Antibody Fv variants against mitochondrial glutaredoxin-2

The target was mitochondrial glutaredoxin-2: MASAARQLVKELITKNKVMVFSKSYCPFCMQAKSVLRQAGVQDMGVMELEQRSDGNTIQSIVKEMTGNSTVPSVFIDHKFVGGSSDVQDKFDSGELSRLLQQLGIVKQDA

The starting Fv, numbered sequentially along each chain, was: VH: QVQLQQSGPELVKPGASVKMSCKASGYTSIFALFGWVKQRTGQGLEWIGEILLAEGVGYYNEKFKDKATLTADKSSNTAYMQLSSLTSEDSAVYFCARHDHRHGYYLYYWGQGTTVTVSS VL: DIELTQSPASLSASVGETVTITCRASGNIEGELAWYQQKQGKSPQLLVYKASNLADGVPSRFSGSGSGTQYSLKINSLQPEDFGSYYCQHRYESPTLTFGGGTKLEIK

Backbone model:
Amino acid sequence: MASAARQLVKELITKNKVMVFSKSYCPFCMQAKSVLRQAGVQDMGVMELEQRSDGNTIQSIVKEMTGNSTVPSVFIDHKFVGGSSDVQDKFDSGELSRLLQQLGIVKQDA
Amino acid sequence: QVQLQQSGPELVKPGASVKMSCKASGYTSIFALFGWVKQRTGQGLEWIGEILLAEGVGYYNEKFKDKATLTADKSSNTAYMQLSSLTSEDSAVYFCARHDHRHGYYLYYWGQGTTVTVSS
Amino acid sequence: DIELTQSPASLSASVGETVTITCRASGNIEGELAWYQQKQGKSPQLLVYKASNLADGVPSRFSGSGSGTQYSLKINSLQPEDFGSYYCQHRYESPTLTFGGGTKLEIK
Repeated sequence: MASAARQLVKELITKNKVMVFSKSYCPFCMQAKSVLRQAGVQDMGVMELEQRSDGNTIQSIVKEMTGNSTVPSVFIDHKFVGGSSDVQDKFDSGELSRLLQQLGIVKQDA
Repeated sequence: QVQLQQSGPELVKPGASVKMSCKASGYTSIFALFGWVKQRTGQGLEWIGEILLAEGVGYYNEKFKDKATLTADKSSNTAYMQLSSLTSEDSAVYFCARHDHRHGYYLYYWGQGTTVTVSS
Repeated sequence: DIELTQSPASLSASVGETVTITCRASGNIEGELAWYQQKQGKSPQLLVYKASNLADGVPSRFSGSGSGTQYSLKINSLQPEDFGSYYCQHRYESPTLTFGGGTKLEIK
């Protein structure tokens, strides 16, 4: 049954202002995290799907919710943003920085 | 819009090491993933690995993990590959290639190739 | 890892002919397949991504198709510049980028 996994996915998206569903061996997942860190995100939720027994079920639920069948899947303020290409597009346009500032997510300089 | 310029040809002795470079210009990004592909004369393409410029993190084909070392200098948008303990089997053209984020996991930009010749 | 098997390994054809090259995956890759063209002495160039999308600047006489484990590249009305080698490629759910063995397309 996927009901517990669905509740977990919704909880993670709600709990974390920035949430990334990821696989630790995926360079595009690391790329997306790098873009988010460069934009000033200090505190992001990350789930490494390949490190969990229910990882395939969770990925299927994320696909059902978003239409994205690959990793990464990035959520900001409970909303699906996309994969690495989408996050990078928002970074390059300045939209990502503006969004993070509007939401109060912007990291203080480290 | 992105151009990848690779270092020139190398003639090297067996047992030596060689280090080649791939410099991106034009529409560059520190988030680039630089891939490396081997092609021996008359042979197909083999993926060696790739490096994420911003993080300096390499991802390797298991076949090449003891042969190739990937490094990067994000300030110059340059990726490097060092090949060690060279043998005649390492004689090949080595391409660098880069993803375009609009095209996903696919190698859109290619360098001109670096020819390595291993001879005694 | 999911392997790619291209067929044929080589193919002879005349200008104006229509040819089809196939790529079989050893497991389902969900349409995440690319095709590359490599002319003699040159770097490869992306032709098709996600099975059926033409890369920028690729002539419409090229088309990709397929799903699951079976994929094809079709070239309508061959031109002199189409002769060379063709490679399929995937990285579906894998840390490894995998190329097919290649198909050499030669002038008859």

All structures here were modeled, so every effect on binding is a prediction rather than a measurement.

The first variant, heavy G58->A with light E93->D, ranked about level with the start, which remained the current lead. Neither residue at heavy 58 made lasting contact with the target. The shorter light D93 kept the salt bridge to target K23 but lost the hydrogen bond to target Q59, suggesting that bond mattered little.

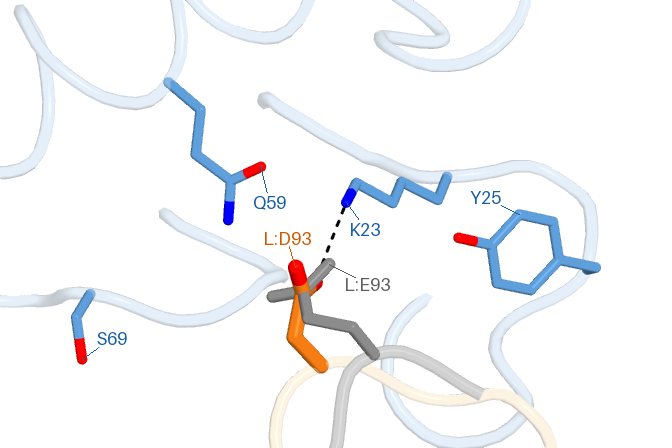
Light E93->D, with the old side chain gray, the new one orange, and target K23, Y25, Q59 and S69 blue. These views use one predicted model apiece and draw its polar contacts as dashes; the text counts only contacts that most of the models share.

Heavy F31->Y with light E93->Y was predicted to bind far worse. Heavy F31 had nestled among target S34, V35, Q38 and F91, with a backbone hydrogen bond to target Q31. A hydroxyl may be awkward in that partly nonpolar site, and tyrosine at light 93 cannot form a salt bridge, but the variant gave no reliable pose to check either idea against.

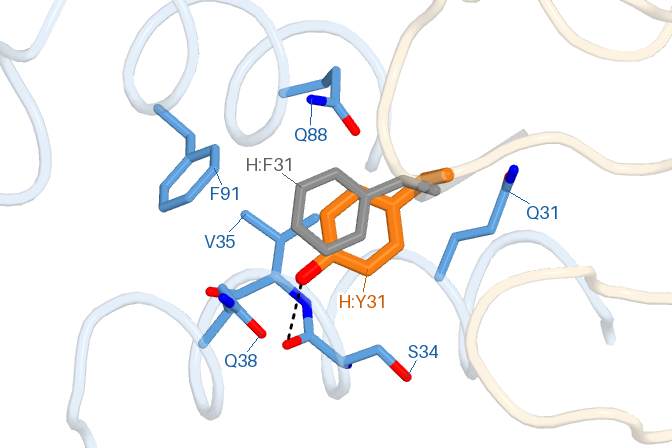
Heavy F31->Y among target Q31, S34, V35, Q38 and F91.

With heavy L33->H and light R91->L, computed binding also went down sharply. Heavy L33 had rested against target P27 and F28. Histidine hydrogen-bonded to target Q31 and the P27 backbone but left F28, while light L91 lost the arginine's faint contact with P27 and F28. Heavy F31 also lost its backbone hydrogen bond. The new polar contacts were probably poor compensation for uncovering a hydrophobic patch.

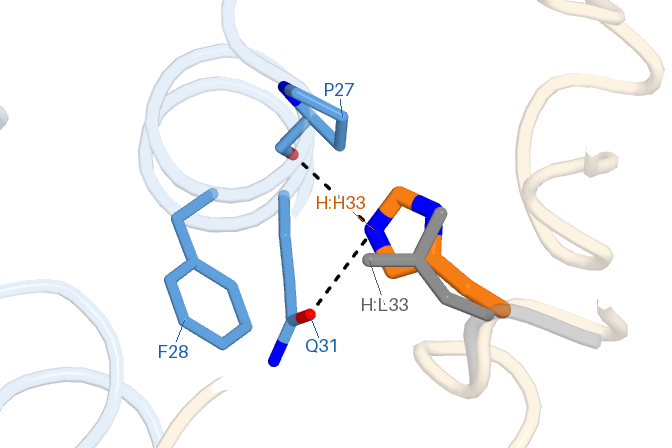
Heavy L33->H beside target P27, F28 and Q31.

Heavy F31->W plus heavy Y59->M ranked lower. Tryptophan kept the phenylalanine's contacts and reached target Q88, while methionine stayed on target P27 and added Y25. The contacts do not explain the drop, though they show that touching more residues need not help.

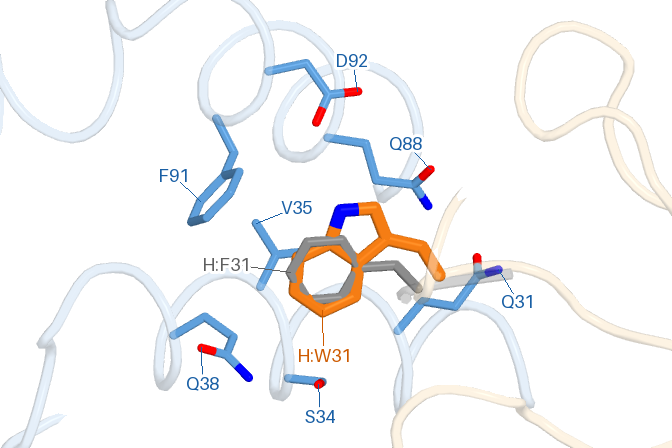
Heavy F31->W with target S34, V35, Q38, Q88 and F91.

Heavy Y105->I with light P95->G was predicted to bind better and became the current lead. Isoleucine lay against target F28, as tyrosine had. Light P95 had leaned on target Y25, whereas glycine only grazed target P27, and light S94 took over the Y25 contact. Removing the rigid proline may have let CDR-L3 settle differently, but either change could have supplied the gain.

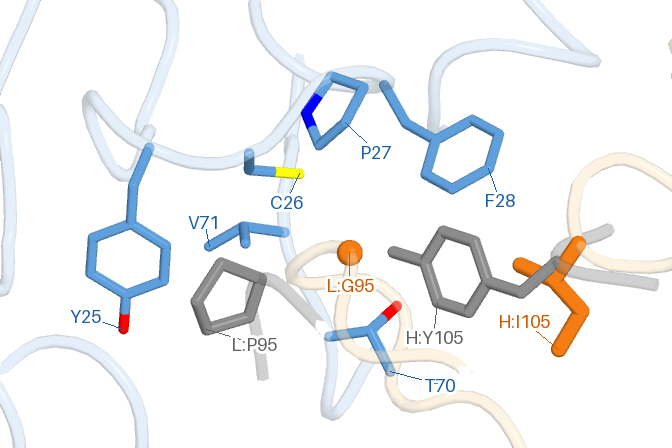
Heavy Y105->I and light P95->G near target Y25, P27 and F28.

Adding heavy A54->S, light E93->Q and light S94->D raised computed binding, and all three were carried into the current lead. Heavy A54 had scarcely reached target S34, and the serine hydroxyl now hydrogen-bonded to it. Light 93 sat against target T70 both before and after, and light 94 stayed against target Y25. The new hydrogen bond was the most visible explanation, although it was not tested alone.

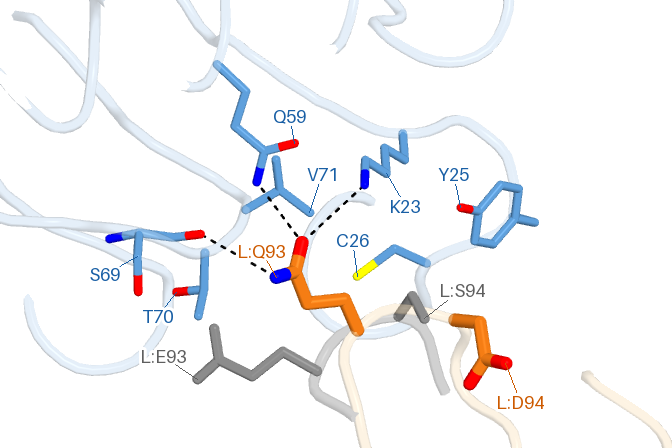
Light E93->Q and light S94->D near target K23, Y25 and T70.

The combination of heavy F31->S, heavy L33->W and light Q93->H ranked far worse. It could not be placed on the target with confidence, so only the old contacts offered clues. Serine would leave much of the site at target V35 and F91 empty, and tryptophan might crowd target P27 and F28.

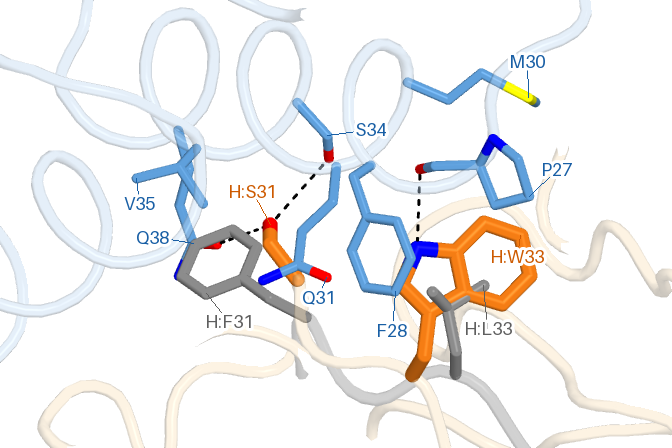
Heavy F31->S and heavy L33->W with target P27, F28, Q31, V35 and Q38.

Heavy L33->W, heavy L52->Y and light D94->V together were predicted to bind much worse, again without a trustworthy pose. The two leucines had covered target P27, F28, M30 and Q31 along one helix, where there may have been no room for large rings. The effect of replacing light D94 beside target Y25 could not be separated out.

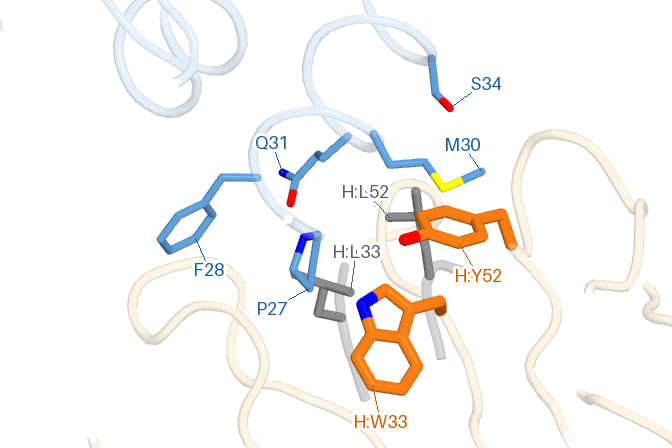
Heavy L52->Y and heavy L33->W along target P27, F28, M30 and Q31.

Heavy L33->I, light Q93->E and light D94->S left computed binding essentially unchanged, so the current lead stayed. Isoleucine preserved the contacts with target P27 and F28 and added Q31. Light E93 traded target T70 for a salt bridge to K23 and a hydrogen bond to Y25, while light 94 shifted from target Y25 to C26. A branched, leucine-sized hydrophobe seemed acceptable at heavy 33, and the salt bridge brought no evident net gain.

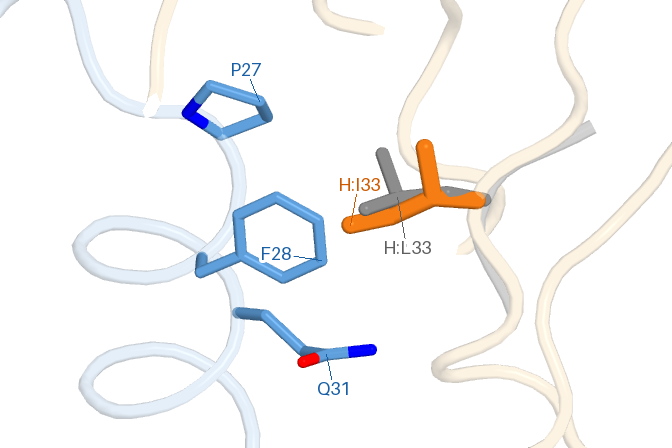
Heavy L33->I beside target P27, F28 and Q31.

Heavy S54->P with heavy H101->F ranked far lower. Proline gave up the hydrogen bond to target S34. Phenylalanine kept the histidine's contacts with target S85 and Q88 and added F28 and Q31, but could not replace its hydrogen bond to target D89. Heavy F31 also lost its backbone bond, and heavy L33 came off target P27. Losing these anchors plausibly outweighed the extra packing.

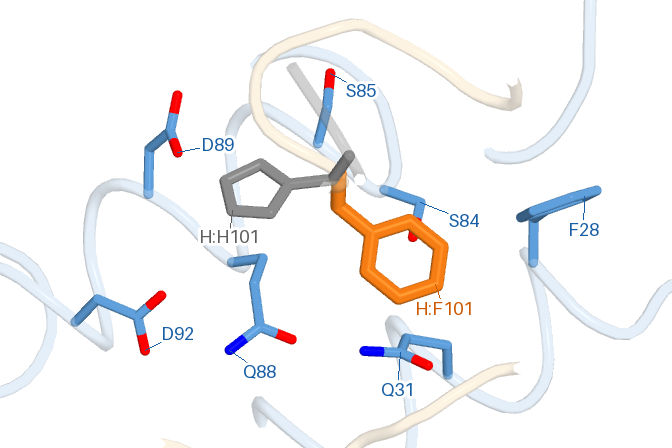
Heavy H101->F among target F28, Q31, S85, Q88 and D89.

With heavy S29->H and heavy L33->M, computed binding went down. Histidine turned a marginal contact with target Q88 into a fuller one, and methionine touched target P27, F28 and Q31, just as the tolerated isoleucine had. Nothing in those contacts accounts for the loss, although methionine's flexibility or histidine's bulk might have carried a cost.

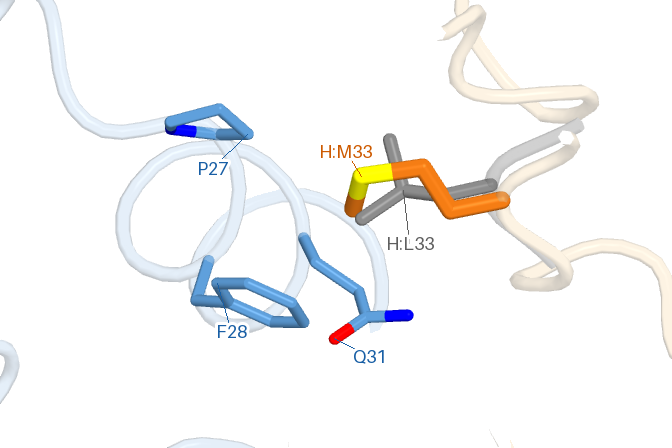
Heavy L33->M beside target P27, F28 and Q31.

The variant carrying heavy Y59->E and light R91->Y ranked worse. Heavy 59 moved from target P27 to M30, and heavy E55 lost its own M30 contact. Light Y91 kept the arginine's contact with target F28 and added P27. Aromatic rings pair well with proline, so the heavy tyrosine may have been missed, with the new light tyrosine unable to make up for it.

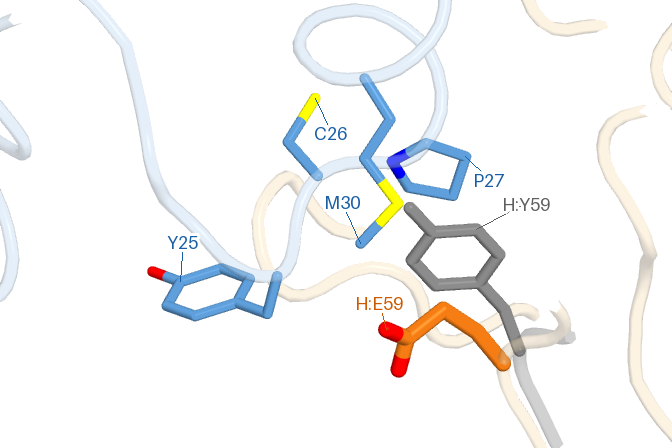
Heavy Y59->E near target Y25, C26, P27 and M30.

Three returns to starting residues, heavy S54->A, heavy I105->Y and light Q93->E, gave a variant predicted to bind worse. Alanine lost the hydrogen bond to target S34. Tyrosine stayed on target F28 and gained a hydrogen bond to the S85 backbone, while glutamate left target T70 for V71 and a salt bridge to K23. A drop despite those gains hinted that heavy S54 mattered, though heavy E50 also lost contact with target P27.

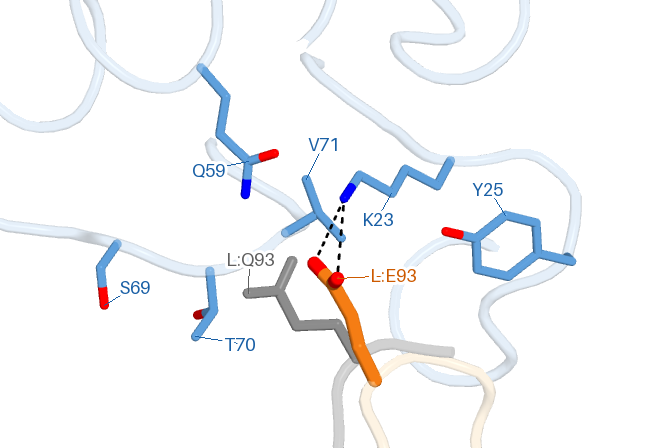
Light Q93->E near target K23, T70 and V71.

Heavy F31->E with heavy I105->L sent computed binding far down. Leucine kept the contact with target F28. Glutamate retained the backbone bond to target Q31, still touched V35 and hydrogen-bonded to S34, but left Q38 and F91, and heavy S54 lost its own bond to target S34. Placing a charge where the phenyl ring had sat may have been costly, though the two changes were not tested apart.

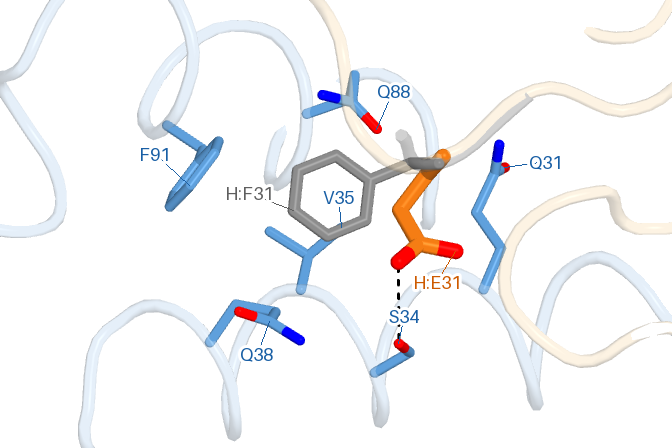
Heavy F31->E among target Q31, S34, V35, Q38 and F91.

Heavy I105->Y with light Q93->D ranked about the same as the current lead and was not kept. Tyrosine again met target F28 and bonded to the S85 backbone, and aspartate exchanged target T70 for the K23 salt bridge. This resembled the variant with three returns to starting residues but retained heavy S54, strengthening the case for that serine without proving it, since light 93 also differed.

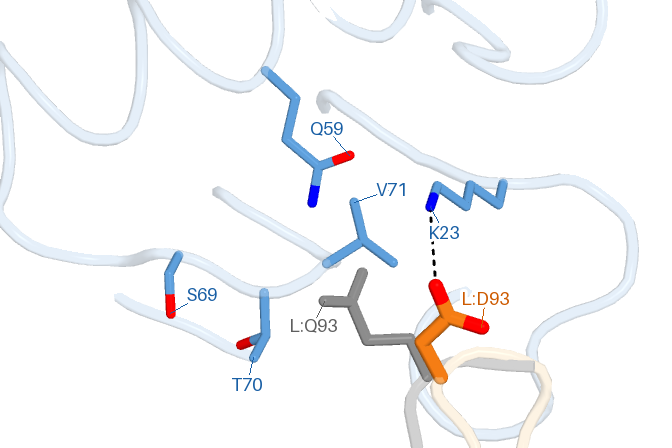
Light Q93->D near target K23, Q59 and T70.

The best design overall carried heavy A54->S and Y105->I with light E93->Q, S94->D and P95->G. It was predicted to bind better than the start, with a confidently modeled interface: VH: QVQLQQSGPELVKPGASVKMSCKASGYTSIFALFGWVKQRTGQGLEWIGEILLSEGVGYYNEKFKDKATLTADKSSNTAYMQLSSLTSEDSAVYFCARHDHRHGIYLYYWGQGTTVTVSS VL: DIELTQSPASLSASVGETVTITCRASGNIEGELAWYQQKQGKSPQLLVYKASNLADGVPSRFSGSGSGTQYSLKINSLQPEDFGSYYCQHRYQDGTLTFGGGTKLEIK

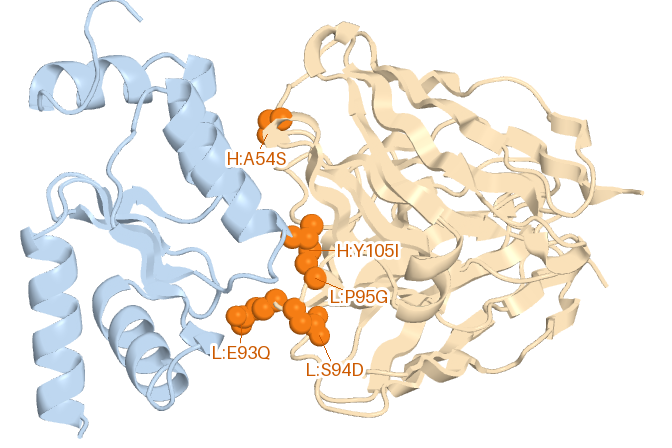
The final complex, with the target pale blue, the Fv pale orange and side chains that differ from the start as orange spheres.

The predictions favored an interface carried mainly by the heavy chain. Its core was phenylalanine at heavy 31 against target V35, Q38 and F91, leucine or isoleucine at heavy 33 over target P27 and F28, leucine at heavy 52 against target M30 and Q31, and tyrosine at heavy 59 on target P27. Around that core they favored hydrogen bonds from heavy S54 to target S34 and from heavy H101 to target D89. Heavy 105 accepted isoleucine or tyrosine against target F28, and light 93 accepted glutamine or an acid, with glycine retained at light 95. The predictions argued against replacing heavy F31, putting polar, bulky or flexible residues at heavy 33, or giving up those hydrogen bonds: every such variant ranked lower, although each carried other changes too.